The target is the thiosulfate oxidation carrier protein SoxY from Methylomonas.

Target sequence: MQRRNFIRHLISLTLIPPFLQPRLAHAAWPSEHFAGGDFASRFEQLFGGQTIIDSPEINITLPDIAENGAVVPITIDSELERIERLYIWVEKNPTPLAAEFELSPEIAVFLTARIKMAESCNVVVIARQGQRLLRNQQWVKVMQGGCGTG

Starting nanobody, numbered sequentially along the chain: QVQLQESGGGLVQAGGSLRLSCAASGRTISTYHMGWFRKAPGKEREFVAAIIVEGDSTYYADSVKGRFAFSRDNAKNTVYLQMNSLKPEDTAVYYCVAVDSDGVFLRSANPDGYWGQGTQVTVSS

Predicted starting complex, target first:
């Protein structure tokens, strides 16, 4: 359980609260959220009945053209406060929800990741701020599709 | 795996400058997102700066923006944090982190990252 030397070094060098660990980054995706289907149907299933507000304060950095859709870099940053959860959708993927992150609401948003894109489409970012859903999106041209390529 | 060693910390008067270095071994850092975090007494660890693989784009915490500059030297397998106009509130242990470009870099936590041991920066008034 507790490895004394490892824990002492982590405590003295970095103090990372357990709830800030990226369990959601590598192990925390609800299986039903990542079910296959069309974007509109999956999006409605997760967010139906909720008001979504367009927010240019969510900064999305994506290439204009992705040469290889299997490995598309995305950076999301925002000065918006109290963002609890972030969703990355790729409209034309067989599984449209590409990633879901639980974030610390006390810290401004910054993350970078890699996503797959099957074809040219919008990447839609949804941020949950309490009871509010905020959206921004960016269209990406994909030269070589990435879904199904491992 | 990547091993990181920070250096360049020390004691400096307010308004002064320091340059931190983070030298990597084991792997080249050209395919790694790199970051600096700091831990001050009585405070939680906080994000300072990131330099990401894509275009060596840099991102800064608001508290250091305009005063700190993050750079990467792939030939020396080293990243640098130039810290100017230092304030007493910049006093902390500074940690370097490397995250593989296929991984997720987070402003709050990077448990899959490779962390250095830290270097102390003390800014006297």
């Amino acid at each position: 359980m507790q490895r004394r030397n490892f824990i002492r070094h982590l405590i003295s060098l970095t103090l990372i609260p357990p709830f800030l660990q990226p369990r959601l980054a590598h192990a925390a995706w609800p299986s039903e959220h990542f079910a296959g289907g069309d974007f509109a149907s999956r999006f409605e299933q997760l967010f139906g009945g909720q008001t979504i507000i367009d927010s240019p304060e969510i900064n999305i950095t994506l290439p204009d053209i992705a040469e290889n859709g299997a490995v598309v870099p995305i950076t999301i940053d925002s000065e918006l406060e109290r963002i609890e959860r972030l969703y990355i959708w790729v409209e034309k993927n067989p599984t449209p929800l590409a990633a879901e992150f639980e974030l610390s609401p006390e810290i401004a948003v910054f993350l970078t990741a890699r996503i797959k894109m099957a074809e040219s489409c919008n990447v839609v970012v949804i941020a949950r701020q309490g009871q509010r859903l905020l959206r921004n999106q960016q269209w990406v041209k994909v030269m070589q599709g990435g879904c199904g390529t491992g | 795996q990547v091993q990181l060693q920070e250096s360049g910390g020390g004691l400096v008067q307010a308004g002064g400058s320091l340059r931190l270095s983070c030298a990597a071994s084991g792997r080249t850092i050209s395919t790694y997102h790199m970051g600096w975090f700091r831990k001050a007494p009585g405070k939680e660890r906080e994000f300072v700066a990131a330099i990401i693989v894509e275009g060596d784009s840099t991102y800064y915490a608001d508290s250091v923006k305009g005063r700190f500059a993050f750079s990467r030297d792939n030939a020396k397998n080293t990243v640098y944090l130039q810290m100017n106009s230092l304030k007493p509130e910049d006093t902390a242990v500074y940690y370097c982190v490397a995250v593989d470009s296929d991984g997720v870099f987070l402003r709050s936590a990077n448990p899959d990252g490779y962390w250095g041991q830290g270097t102390q920066v003390t800014v006297s008034s």

Everything said here about structure and binding comes from computed predictions rather than measurements.

## Round 1: P111K

If P111K was introduced into the binder, predicted binding stayed about the same. Neither proline nor lysine at this CDR3 position made lasting contact with the target, although the pose moved. The starting design remained the parent.

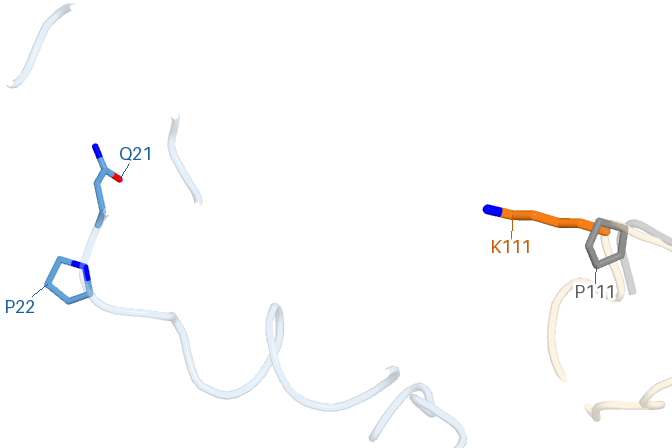
P111K near target Gln21 and Pro22, with the old side chain gray, the new one orange and target residues blue. The close-ups each come from a single predicted structure, whose polar contacts are dashed; some don't hold up in repeat predictions, and the text doesn't count them.

## Round 2: I52L

My reading of the prediction was that I52L left binding essentially unchanged. In CDR2, Ile52 had only grazed target Thr75, Phe110 and Thr112, while leucine settled against the threonines in a shifted pose. This swap between similar hydrophobic residues was not kept.

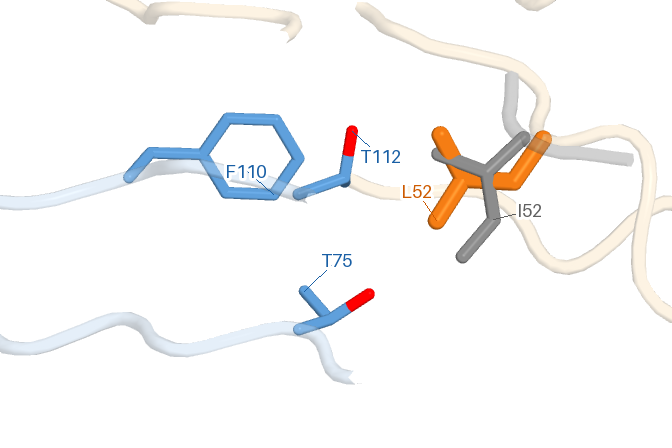
I52L with target Thr75, Phe110 and Thr112.

## Round 3: E54A and D102Q

Owing to E54A and D102Q together, the modelled complex weakened. Glu54 in CDR2 had lain against target Pro73 and formed a salt bridge with target Arg114, which Asp102 in CDR3 also brushed. The variant had no reliable pose. Losing negative charge near the arginine was a plausible cause, but the mutations could not be judged separately.

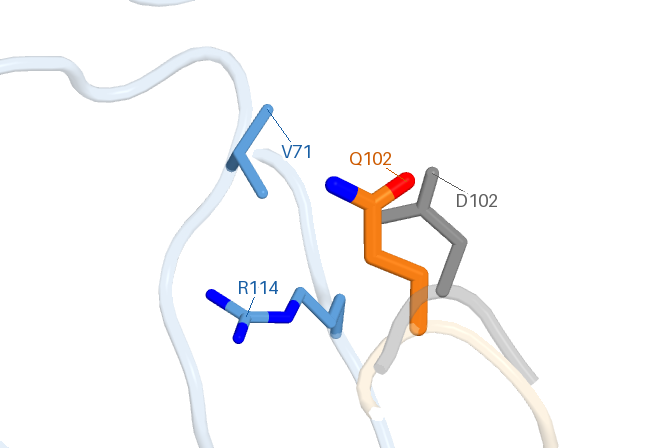
D102Q with target Val71 and Arg114.

## Round 4: E54S

For E54S alone, the computed call was worse. Again, the binder could not be placed with confidence. Serine is short and neutral, so it probably could replace neither the glutamate's salt bridge to target Arg114 nor its packing against Pro73.

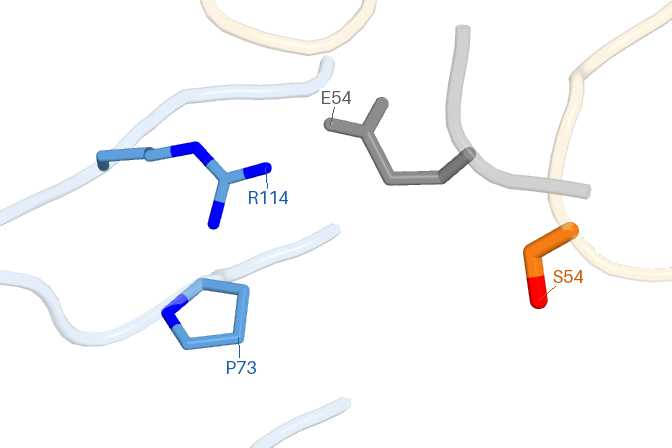
E54S with target Pro73 and Arg114.

## Round 5: G103P

If G103P was introduced, predicted binding weakened. Gly103 in CDR3 had only lightly touched target Thr112, and the proline variant gave no trustworthy pose. I suspected that the loop needed a backbone conformation open to glycine but closed to proline.

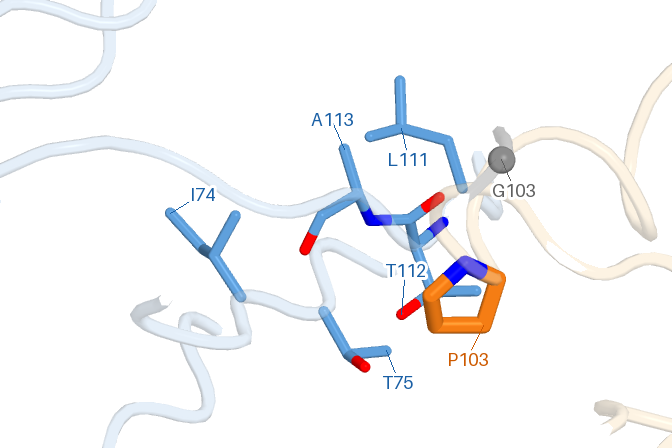
G103P laid onto the parent's pose, with target Ile74, Thr75, Leu111, Thr112 and Ala113.

## Round 6: E54Y and V104Q

My reading was that E54Y with V104Q lowered predicted binding. Tyrosine removed the charge that had paired with target Arg114, while glutamine put a polar group where CDR3's Val104 had rested on target Phe101. Either could have hurt, and no dependable pose emerged.

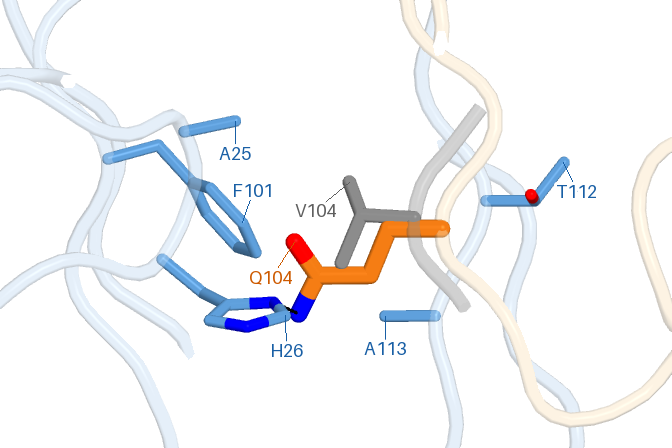
V104Q with target Ala25, His26, Phe101, Thr112 and Ala113.

## Round 7: I52T

Owing to I52T, the modelled complex weakened. Isoleucine's contacts with target Thr75, Phe110 and Thr112 had been light, yet with threonine the pose became uncertain. Since leucine was tolerated, the position seemed to need more hydrophobic bulk than threonine offers.

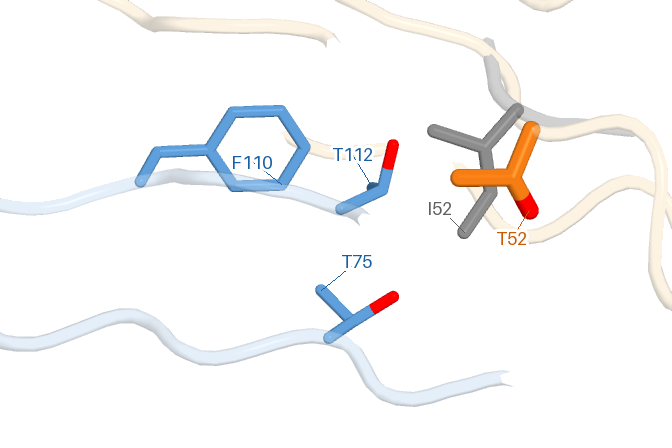
I52T with target Thr75, Phe110 and Thr112.

## Round 8: L106M

For L106M, the computed call was far better. Leu106 in CDR3 had only skimmed target Phe110 and Leu111, whereas methionine packed against Leu111. The pose shifted, and binder Ser101 gained a hydrogen bond to target Arg114. The longer, flexible side chain probably reached a surface that branched leucine fitted poorly. This design became the parent.

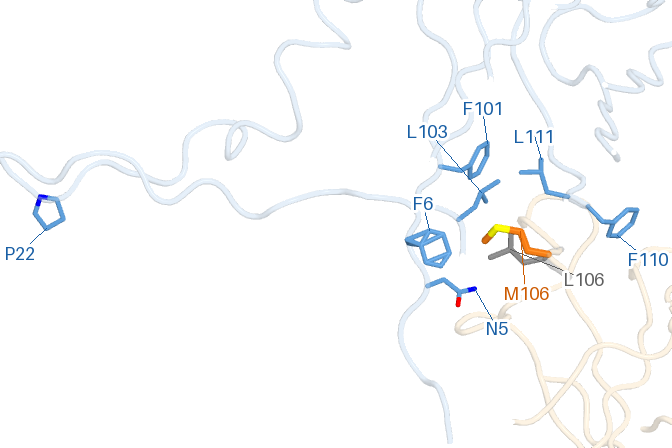
L106M with target residues including Phe101, Leu103, Phe110 and Leu111.

## Round 9: A50F

If A50F was introduced, predicted binding weakened. Both residues at this CDR2 position met target Phe110. In the shifted pose, binder Phe47, Met106 and Ser108 even gained contacts with target Phe110, Phe101 and Ile107, respectively. The contacts therefore did not explain the loss, though the larger ring may have crowded the site.

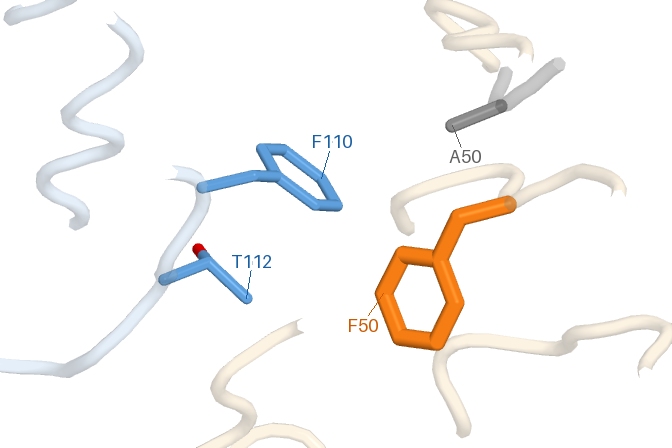
A50F with target Phe110 and Thr112.

## Round 10: N110E

My reading was that N110E strengthened predicted binding. Asn110 in CDR3 had no stable partner, but glutamate lay against target Phe6, and binder Ser108 met target Ile107 as the pose adjusted. No new salt bridge appeared, so extra reach may have mattered more than charge. N110E joined L106M in the parent.

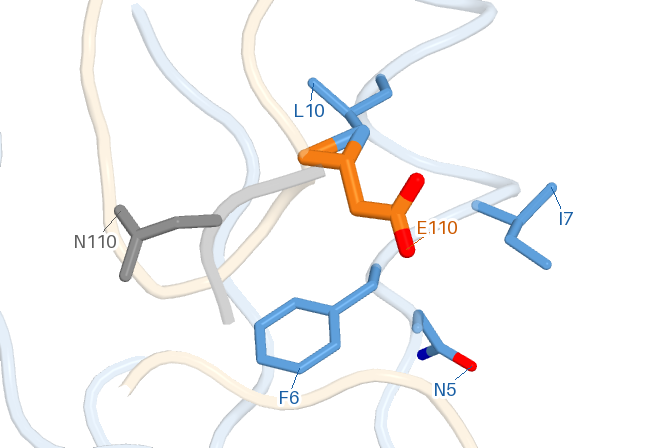
N110E with target Asn5, Phe6, Ile7 and Leu10.

## Round 11: Y59Q

Owing to Y59Q, the modelled complex weakened. Tyr59 in CDR2 had spanned target Thr75, Asp77 and Phe110, and glutamine kept only Phe110. Binder Ala50 also lost Phe110, although Met106 gained target Phe101. The broad aromatic ring apparently covered a strand surface that a slender amide could not.

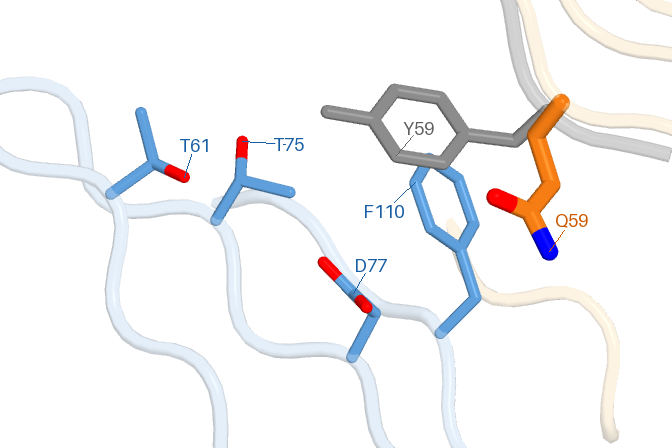
Y59Q with target Thr61, Thr75, Asp77 and Phe110.

## Round 12: H33D and S101N

For H33D with S101N, the computed call was far worse. In CDR1, His33's packing on target Thr112 gave way to an aspartate salt bridge with target Arg114. In CDR3, Asn101 touched that arginine but lacked Ser101's backbone hydrogen bond to it. The pose moved, bringing binder Ile52 and Phe105 onto Thr112 and taking Tyr59 off target Asp77. The new charge pair evidently did not compensate, and neither mutation could be singled out.

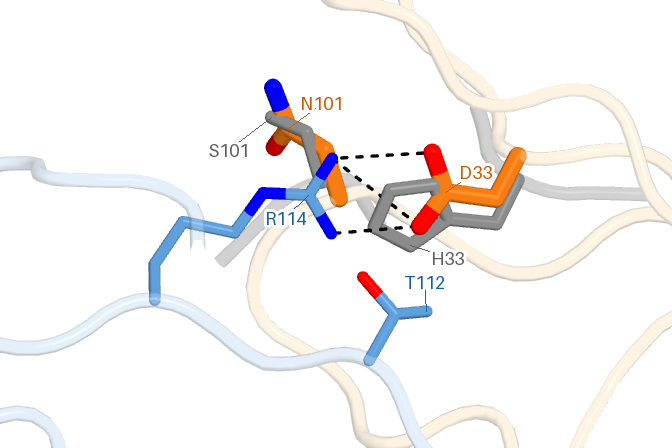
H33D and S101N with target Thr112 and Arg114.

## Round 13: Y59I

If Y59I was introduced, predicted binding fell sharply. Like glutamine, isoleucine held target Phe110 but lost Thr75 and Asp77. The pose shifted, and binder Ala50 and Phe105 both left Phe110, while Ile52 gained target Thr112. Hydrophobicity alone seemed a poor substitute for tyrosine's shape and reach.

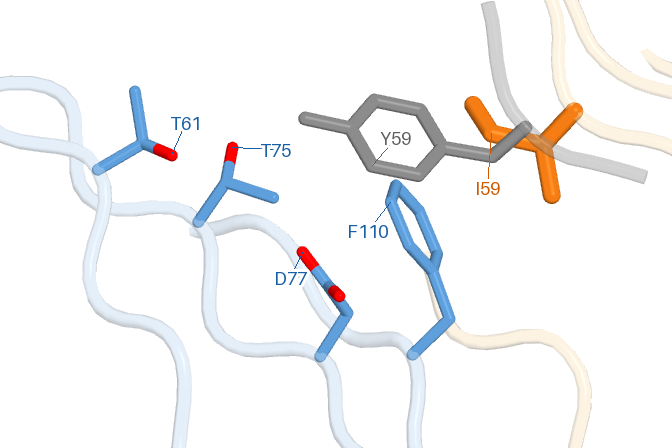
Y59I with target Thr61, Thr75, Asp77 and Phe110.

## Round 14: A50T and S108T

My reading was that A50T with S108T greatly weakened predicted binding. Binder position 50 still touched target Phe110, and Thr108 in CDR3 added target Ser104 to serine's contact with Ile107. Binder Met106 gained target Phe101 in the altered pose. These contacts did not account for the drop, although either branched threonine might have fitted awkwardly.

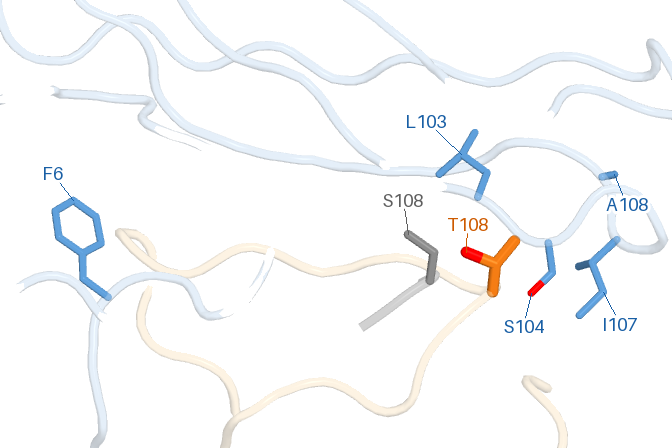
S108T with target Phe6, Leu103, Ser104, Ile107 and Ala108.

## Round 15: S101Q and R107N

Owing to S101Q and R107N together, the modelled complex strengthened. Gln101 kept the backbone hydrogen bond to target Arg114. Asn107, also in CDR3, gave up arginine's packing on target Ala108 but kept its other contacts and added a hydrogen bond to the backbone of target Phe110. A short amide suits an exposed strand edge, though the credit belonged to the pair.

As the pose shifted, binder Asp102 packed against Arg114 and Met106 against target Phe101. Binder Ser108 moved from target Ile107 to Leu103, and binder Phe105 left Phe110. Both mutations were carried forward.

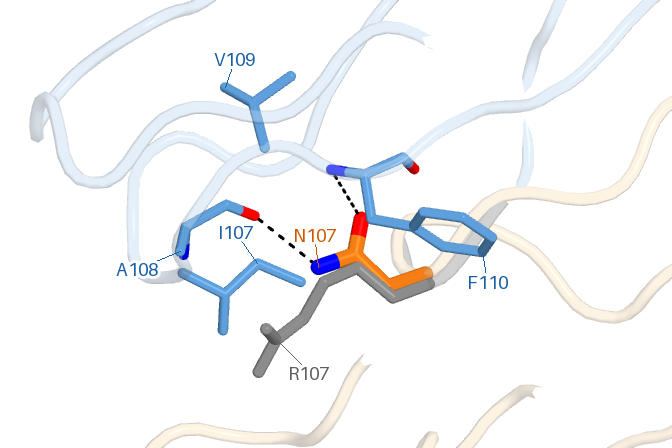
R107N with target Ile107, Ala108, Val109 and Phe110.

## Round 16: Q101E and N107F

For Q101E with N107F, the computed call was worse. Glu101 kept its backbone hydrogen bond and added a salt bridge to target Arg114. Phe107 packed on target Ile107, Ala108 and Phe110 and preserved the main-chain pairing, but lost asparagine's hydrogen bonds to the Ala108 and Phe110 backbone. Binder Phe47 also left target Phe110. The lost polar bonds may have outweighed the gains, but neither mutation was tested alone.

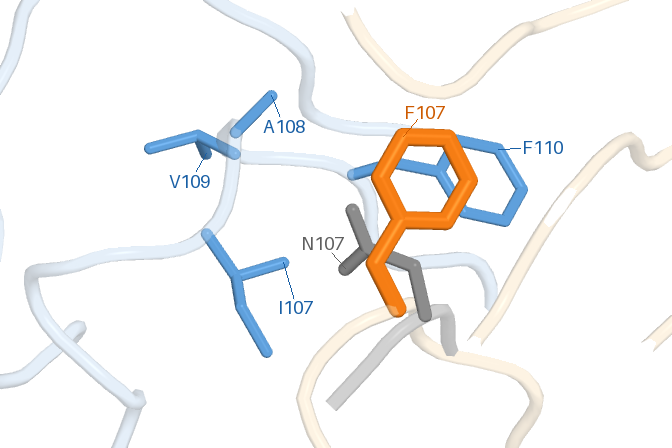
N107F with target Ile107, Ala108, Val109 and Phe110.

## The resulting design

The best design came from round 15 and carried S101Q, L106M, R107N and N110E, all in CDR3. It had a confidently modelled interface and was predicted to bind far better than the starting nanobody.

Final sequence: QVQLQESGGGLVQAGGSLRLSCAASGRTISTYHMGWFRKAPGKEREFVAAIIVEGDSTYYADSVKGRFAFSRDNAKNTVYLQMNSLKPEDTAVYYCVAVDQDGVFMNSAEPDGYWGQGTQVTVSS

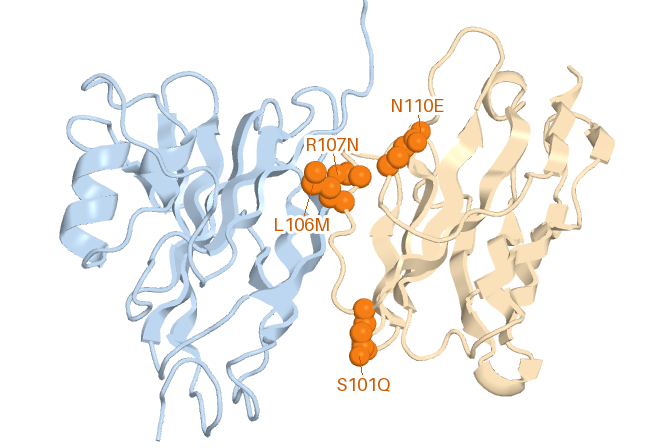
The final complex, with the target pale blue, the binder pale orange and the mutated side chains as orange spheres.

## What the target wants

The predictions favored a CDR3 running along the target strand, with binder Phe105 and Asn107 pairing backbone to backbone with target Thr112 and Phe110. A small amide at 107, introduced alongside Gln101, offered further hydrogen bonding to that edge. A flexible hydrophobic residue suited position 106, where methionine ended up against target His9, Phe101 and Leu111. Glutamate was preferred to asparagine at binder position 110, and finally lay against target Ile7.

In CDR2, the models favored an acid at 54 facing target Arg114, tyrosine at 59 across target Thr75, Asp77 and Phe110, isoleucine or leucine at 52, and a small alanine at 50.

They argued against neutralizing binder position 54, replacing the ring at 59, enlarging 50, putting threonine at 52 or stiffening Gly103 with proline. Nor were extra contacts a safe guide: both paired mutations that added a salt bridge to target Arg114 gave up other interactions and were predicted to bind more weakly.